# Supplementary Note: Residue-Level Analysis of a Minibinder Series Against a Septum Formation-Related Domain

Target, a septum formation-related domain-containing protein from Acidimicrobiia: MKFAVVALCALLGITGCTTDRSASFGDQSVRDSSGRITSGGKVGVLRLMPGDCFILGADEIEVVDGVPCEDDHNAEVFSIFELASTDWPGSRAVAQVAEKGCVDRFRGATGHAFDPVHVAITGYAPSEQSWGDDRKVLCVVTTHDLGSVRGRVTK

Starting minibinder, 66 residues: EEIEEIEEYLSEGLRKRLRLILELAKKLGTLVPEVEEDDDNYRFFFYLEADDIIIFFSLDATKRSR

Predicted complex (target, then binder):
Amino acid sequence: MKFAVVALCALLGITGCTTDRSASFGDQSVRDSSGRITSGGKVGVLRLMPGDCFILGADEIEVVDGVPCEDDHNAEVFSIFELASTDWPGSRAVAQVAEKGCVDRFRGATGHAFDPVHVAITGYAPSEQSWGDDRKVLCVVTTHDLGSVRGRVTK
Amino acid sequence: EEIEEIEEYLSEGLRKRLRLILELAKKLGTLVPEVEEDDDNYRFFFYLEADDIIIFFSLDATKRSR
């Protein structure tokens, strides 16, 4: 009964060693004291903050390359808000409410009316799996044609 | 999936964006397209389900002039 815990930890550690990229991935960027990214790195999308800039690309799913906003990017987080605490409403309903919430918040966050001819909104919303722990929606603005820009749209 | 049908309503820039969305969907294995239409516009709404998050996209496209 002594400390076979070392062997047990090795077995449990095996399950931890096989983690894939996920939205709960950490934050490998370098940030200043205000939280702004000053040196790029991999960021799990659940760790993004309002005003963060990143590159939306084919390999950018739940973990993205966060970059300083003065560098080329095609995506910026403009708002984060929380959905109402209810029973799970279903994926379609959550996605739709999240999108409408982001559209409603665009002018307040950026000072510009939402113009779908020039910009597009995307975002990250809670899944059924995360619903009990986190109901945050991350609102992201991208260029309409995914071309690169520099600078922030939020103020 | 249904991307070929949707592409005929998009400009070249929007087609590039939609193809990126499709590539993300291949890695996640799901894509649920929804289309709303009025006289002058199509509104495309997509969401992708991952383990810990839903990723959603919305696009508005003007119908081609006749």

The binder meets the target with one helix and a set of strands. In the starting model, F56 lies among the target's A98, E99, C102, Y124 and V137, while F45 and Y47 rest near the target's A95. Helix residue L20 sits beside the target's L56, A58 and L146. Charged pairs join K27 to the target's D59, E34 to R92 and R43 to E99. Binder loop 50-53 runs past the target's E62 and S127.

Structures and binding effects alike come from computation; nothing here was measured in a laboratory. Each candidate is compared with the running best, which changes only when a candidate is predicted to improve on it.

## 1. L20->R + A50->G + F57->Y

This candidate is predicted to bind far more weakly, so the starting design remains the running best. Before mutation, L20 contacts the target's L56, G57, A58 and L146, A50 meets E62 and F57 meets T122. The model settles on no reliable placement for the variant, so its new contacts cannot be read. Putting arginine's charge beside apolar L56 and L146 may be costly, but the three mutations are not separated.

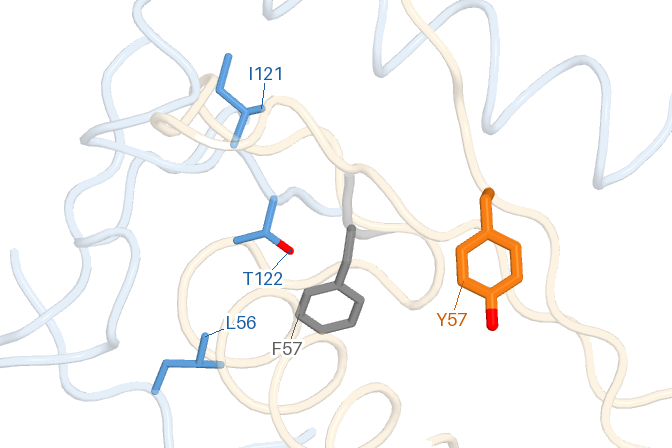
Close-up of F57->Y laid onto the earlier design's pose, with the old side chain in gray, the new one in orange and the target's L56, I121 and T122 in blue. Throughout, dashed lines are the polar contacts of just the one model drawn; a bond that most other predictions lack is treated as absent in the text.

## 2. S11->D + L14->Q + D52->K

Computed binding goes up, and all three mutations are carried forward. S11 had no steady partner; D11 hydrogen-bonds to the target's H144. Q14 keeps L14's contact with that same histidine. K52 gains a side-chain hydrogen bond to the target's S24, while its backbone still bonds to S127 and S130. An acidic residue is a natural partner for histidine, which may favor D11, though the gain belongs to the set.

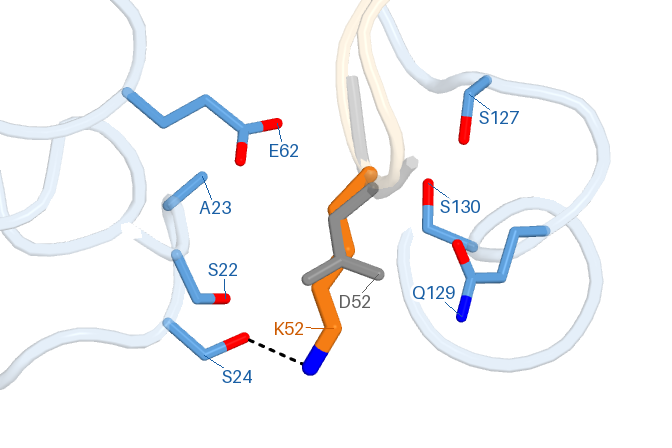
Close-up of D52->K with the target's S22, A23, S24, E62, S127, Q129 and S130.

## 3. Q14->N + K16->R + K27->E + K52->L

Predicted affinity is essentially unchanged, and the running best stays in place. The shorter N14 hardly reaches the target's H144. R16 forms a salt bridge with the target's D145, whereas E27 gives up K27's pairing with D59 and pairs with the target's R21 instead. L52 loses the contact with S24 but keeps its backbone bonds to S127 and S130. The charge pairs gained and lost may roughly cancel.

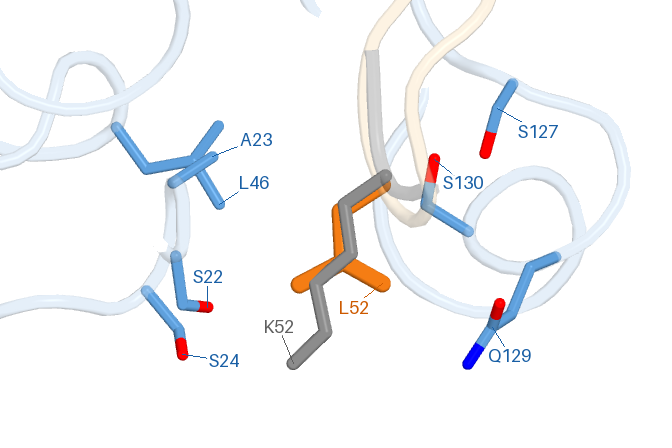
Close-up of K52->L with the target's S22, A23, S24, L46, S127, Q129 and S130.

## 4. K52->L + I53->P + I54->V

The model expects this combination to reduce affinity, and it is set aside. L52 now lies against the target's D20 and E62, without K52's hydrogen bonds to S24, S127 and S130. P53 keeps Y124 but loses V45, L46 and E62. V54 retains its backbone pairing with A125, yet drops S91, V94, P126 and S127. Losing contact at three neighboring positions at once is a plausible cause; no single mutation can be blamed.

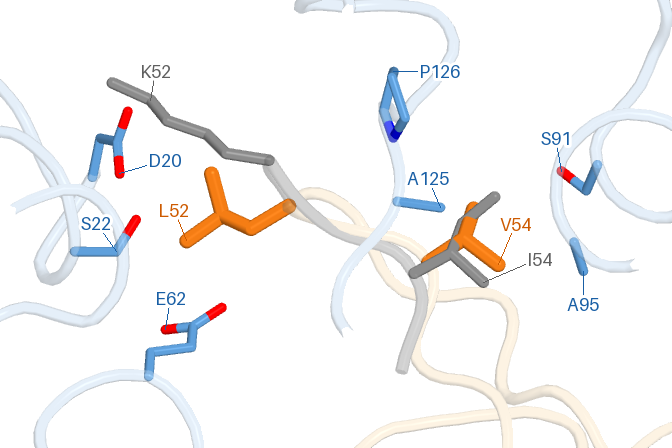
Close-up of K52->L and I54->V with the target's D20, S22, E62, S91, A95, A125 and P126.

## 5. R17->I + I53->H + I55->P

Computed binding holds steady, so nothing is carried forward. R17 had touched the target's A120, H144 and L146 and hydrogen-bonded to T142; I17 keeps only L146. H53 still meets Y124 but leaves V45, L46 and E62. P55 stays on Y124 and adds I61. Elsewhere, S58 gains hydrogen bonds to the target's E99 and I121, which may offset the losses.

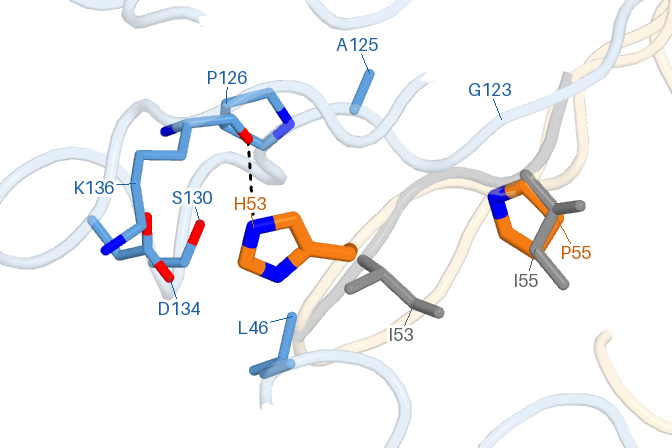
Close-up of I53->H and I55->P with the target's L46, G123, A125, P126, S130, D134 and K136.

## 6. L20->Q + F45->L + I54->P

This candidate is predicted to bind more weakly than the running best, which is retained. Q20 makes only faint contact with the target's A58 and L146 and none with L56 or G57. L45 touches the same A95, Q96 and E99 as F45 did. P54 keeps the backbone bond to A125 but loses S91 and V94. Polar glutamine is probably a poor stand-in for leucine beside L56 and L146, though its share of the loss is unknown.

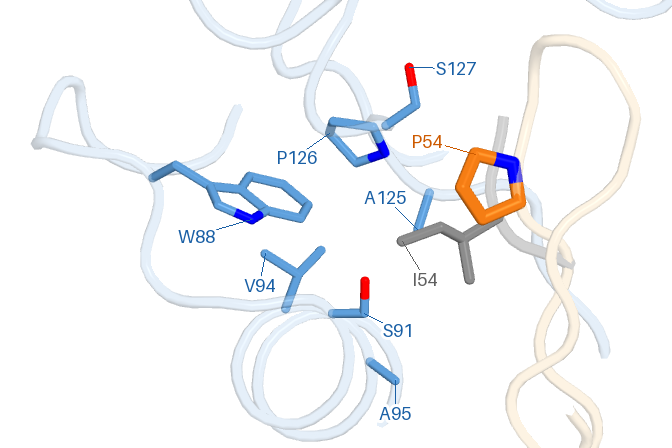
Close-up of I54->P with the target's W88, S91, V94, A95, A125, P126 and S127.

## 7. L24->Q + I54->V

The pair is expected to enhance affinity and becomes the running best. L24 had rested on the target's A58 and I61. Q24 keeps I61, adds D59 and E60, and hydrogen-bonds through its side chain to the backbone of D59. V54 keeps S91 and A125, including the backbone pairing, but gives up V94, P126 and S127. Glutamine can satisfy this polar loop in a way leucine cannot, a likely benefit. I54->V also appeared in candidate 4, which fell, so its own effect stays open.

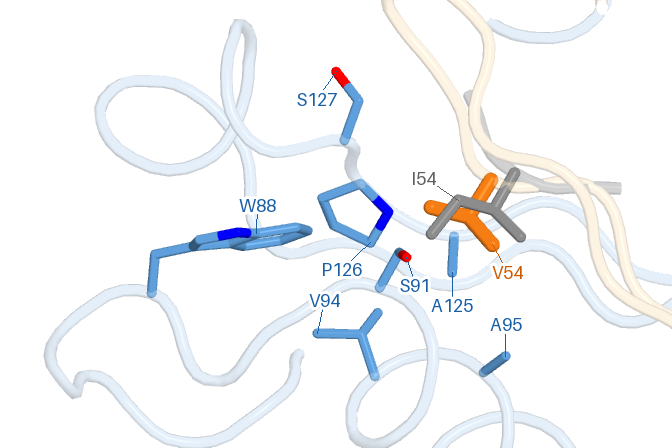
Close-up of I54->V with the target's W88, S91, V94, A95, A125, P126 and S127.

## 8. Q24->H + L28->I + K52->D + D60->E

Computed binding goes down, and the running best is kept. H24 moves its hydrogen bond from the target's D59 to the backbone of G57. I28 makes weaker contact with E62 than L28 did. D52 loses K52's hydrogen bonds to S24, S127 and S130, while E60 still meets P116. The bonds lost at 52 may contribute, but four mutations arrive together.

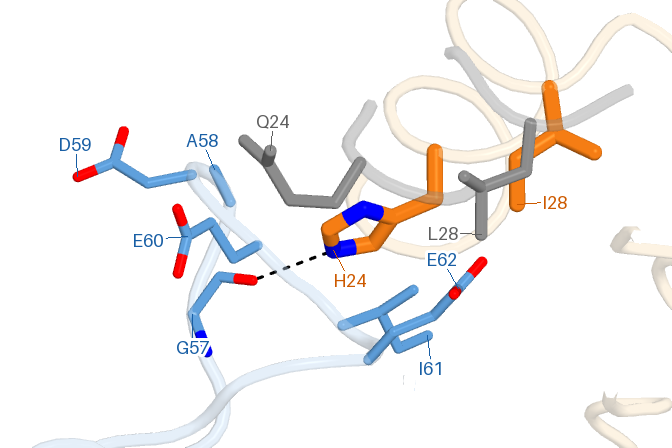
Close-up of Q24->H and L28->I with the target's G57, A58, D59, E60, I61 and E62.

## 9. E34->D + F45->I + E49->Y + I53->L

The prediction is weaker binding, and none of these mutations is kept. D34 holds its salt bridge with the target's R92 but loses the hydrogen bond to Q96. I45 reaches only E99, leaving A95 and Q96. Y49 keeps S91 but gives up W88, S127 and E49's hydrogen bond to the backbone of E128. L53 stays near A23, E62 and Y124 without L46. Contact thins at several points, and the model does not show which matters most.

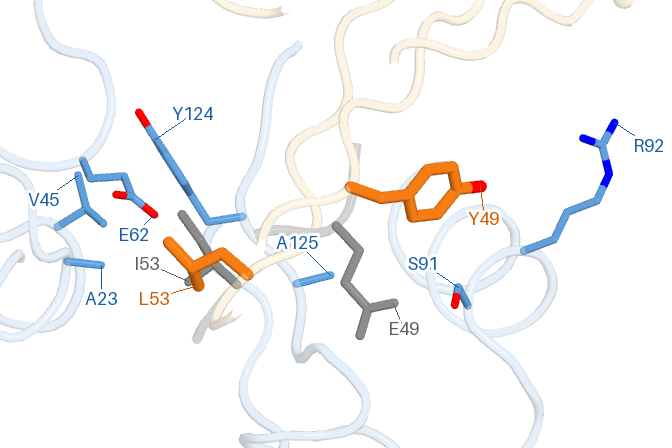
Close-up of E49->Y and I53->L with the target's A23, V45, E62, S91, R92, Y124 and A125.

## 10. L20->V + F45->L

Affinity is predicted to fall, leaving the running best unchanged. V20 actually contacts more of the target, adding G57 and A58 to L146, and L45 keeps all of F45's partners. Elsewhere, Q24 shifts from D59 toward G57 and A58, and E34 loses its hydrogen bond to Q96. The contacts at the mutated positions do not explain the drop; smaller side chains may simply fill the space less well.

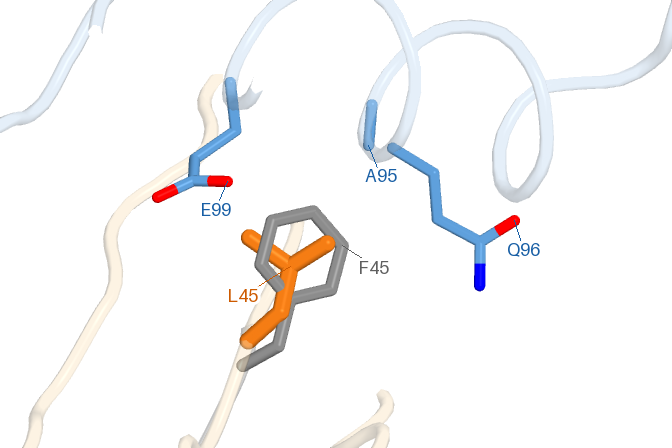
Close-up of F45->L with the target's A95, Q96 and E99.

## 11. R17->H + E34->R + E49->A

Predicted binding is about level, and the running best remains. H17 keeps the hydrogen bond to the backbone of the target's H144 but leaves A120. R34 swaps a salt bridge with R92 for a clash of like charges. A49 makes little contact with S91, yet it removes E49's negative charge from near the target's E128. Repulsion relieved at 49 may compensate for repulsion introduced at 34.

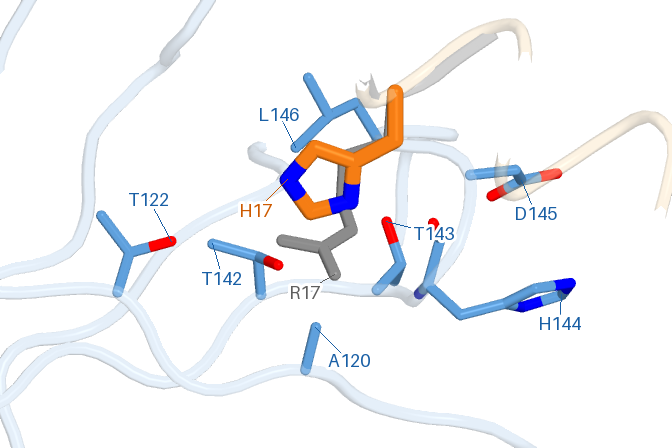
Close-up of R17->H with the target's A120, T122, T142, T143, H144, D145 and L146.

## 12. F45->L + V54->I

This pair is expected to reduce affinity and is not adopted. L45 again touches A95, Q96 and E99 of the target. I54 recovers V94, P126 and S127 while keeping S91 and the backbone pairing with A125. At a distance, Q24 loses D59 and E49 loses W88. More contact at 54 thus comes with weaker predicted binding, and the contacts offer no clear reason.

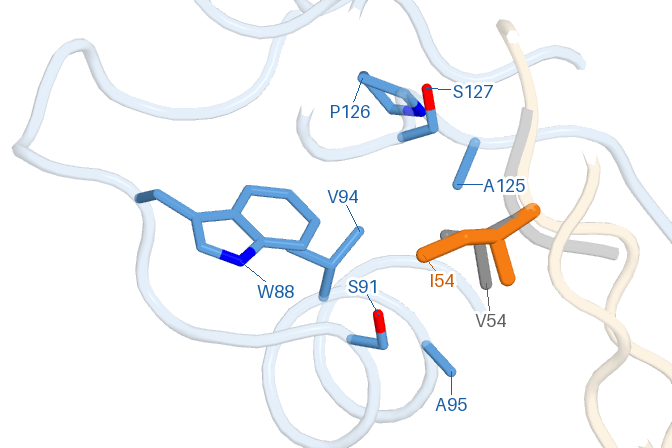
Close-up of V54->I with the target's W88, S91, V94, A95, A125, P126 and S127.

## 13. R19->P + F45->L + D60->T

Computed binding drops sharply, and the running best stands. Neither R19 nor P19 has a steady target partner. L45 retains F45's contacts, and T60 retains D60's contact with the target's P116. D11 does lose H144, and R17 loses A120. Proline tends to disrupt helices, so P19 may disturb the helix that carries much of the interface, although the other mutations could contribute.

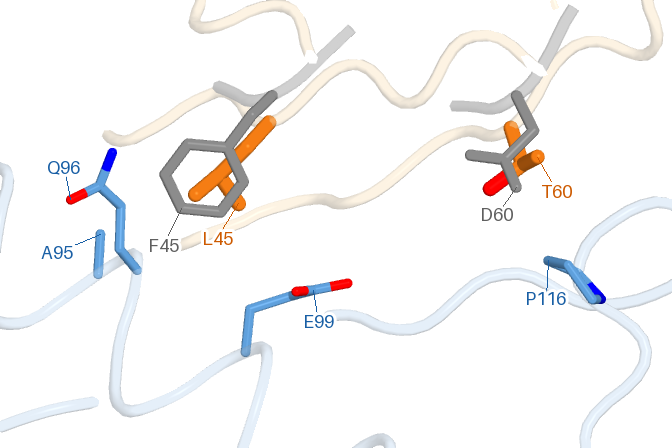
Close-up of F45->L and D60->T with the target's A95, Q96, E99 and P116.

## 14. R17->I + P33->I + E34->D + I53->A

This candidate is predicted to bind more tightly, and its four mutations enter the running best. I17 rests on the target's L146 alone, without R17's contacts to A120 and D145 or its hydrogen bond to H144. I33, like P33, has no steady partner. D34 keeps both the salt bridge with R92 and the hydrogen bond to Q96. A53 retains only Y124. Since direct contact mostly shrinks, it does not explain the gain; reduced bulk at 53 may suit the loop.

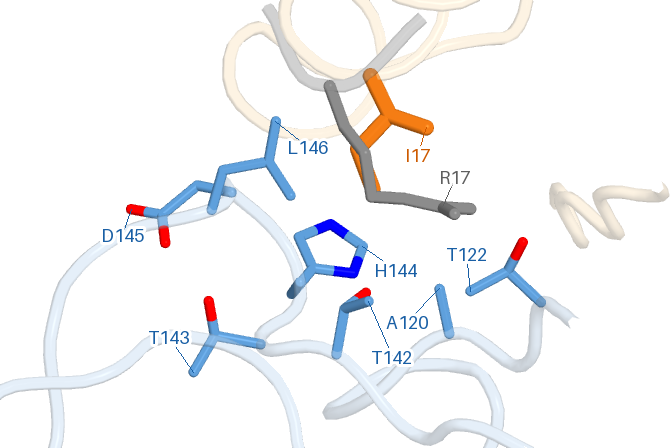
Close-up of R17->I with the target's A120, T122, T142, T143, H144, D145 and L146.

## 15. F56->L + S58->H

The model predicts weaker binding, so the running best is unchanged. F56 had reached the target's A98, E99, C102, T122, G123, Y124, A125 and V137. L56 keeps A98, E99 and G123 along with the backbone bonds to T122 and G123, but loses the rest. H58 holds E99 and adds F114. The missing aromatic bulk at 56 is the probable cause, though H58 is not ruled out.

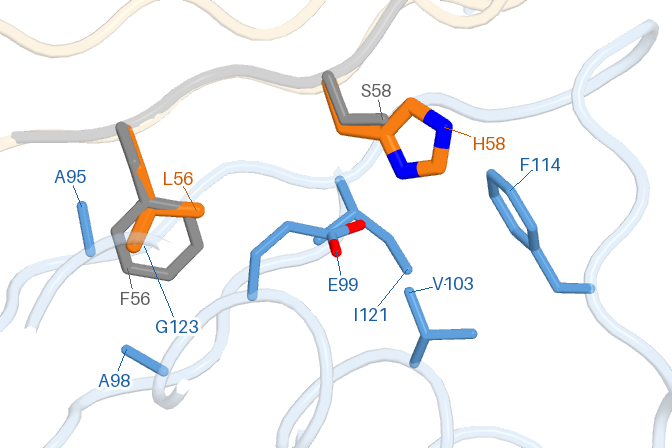
Close-up of F56->L and S58->H with the target's A95, A98, E99, V103, F114, I121 and G123.

## 16. A53->L + I55->Q + F56->I + L59->P

Predicted affinity falls by a large margin, and the set is dropped. I56 keeps its backbone bonds to the target's T122 and G123, but its side chain now meets only A95. L53 spreads over V45, L46, I61, E62 and Y124, and Q55 adds hydrogen bonds to T122 and Y124. Those additions do not rescue the design. Isoleucine probably cannot fill the space F56 occupied, while P59 may add strain of its own.

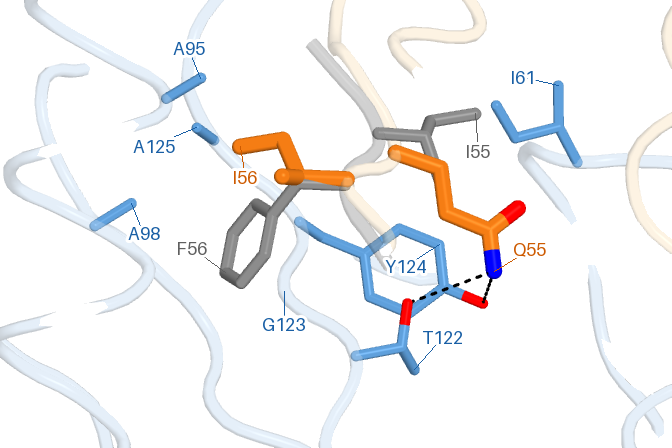
Close-up of I55->Q and F56->I with the target's I61, A95, A98, T122, G123, Y124 and A125.

## 17. F45->T + E49->R

Computed binding is practically unmoved, and the running best is retained. F45 contacts only the target's E99 in this background, and T45 scarcely reaches it. R49 still rests on S91 but loses E49's hydrogen bond to it. With so little contact at 45 to begin with, its loss may cost little.

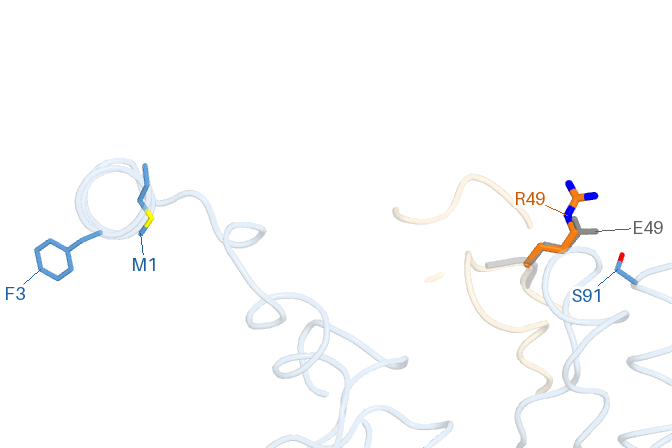
Close-up of E49->R with the target's M1, F3 and S91.

## Final design

Candidate 14 is the overall best, predicted to bind far more tightly than the starting design: EEIEEIEEYLDEGQRKILRLILEQAKKLGTLVIDVEEDDDNYRFFFYLEADKAVIFFSLDATKRSR

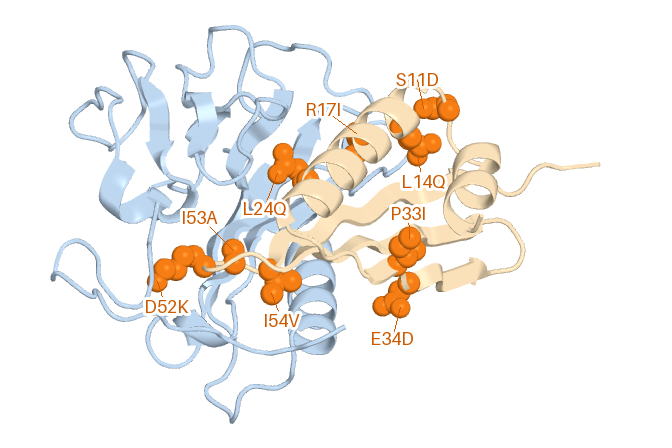
The whole final complex, with the target in pale blue, the binder in pale orange and the side chains that differ from the start as orange spheres.

## What this target wants from a binder

The predictions favor a large aromatic at 56, set among the target's A98, C102, Y124 and V137. Leucine and isoleucine there both accompany losses, though never alone. They also favor leucine at 20, beside L56 and L146: arginine, glutamine and valine all appear in weaker candidates.

Around the edges, polar side chains look useful. Aspartate at 11 can pair with H144, and glutamine at 24 suits the loop at D59 better than leucine or histidine did in their combinations. An acid at 34 can pair with R92, but even arginine was tolerated in one mixture. At 52, lysine is favored over aspartate, while leucine gave mixed results.

Bulk is not always helpful. Alanine at 53 belongs to the best design, and both candidates with leucine there fell. Valine at 54 is compatible with tight predicted binding, but its own effect is uncertain. Positions 17 and 49 accept varied chemistry. Leucine at 45 always accompanied a loss, yet threonine was neutral in the final background.

Proline deserves caution: at 19 and 59 it accompanied large losses, although at 55 it was tolerated. Above all, the predictions favor protecting F56 and L20 before seeking extra contacts elsewhere.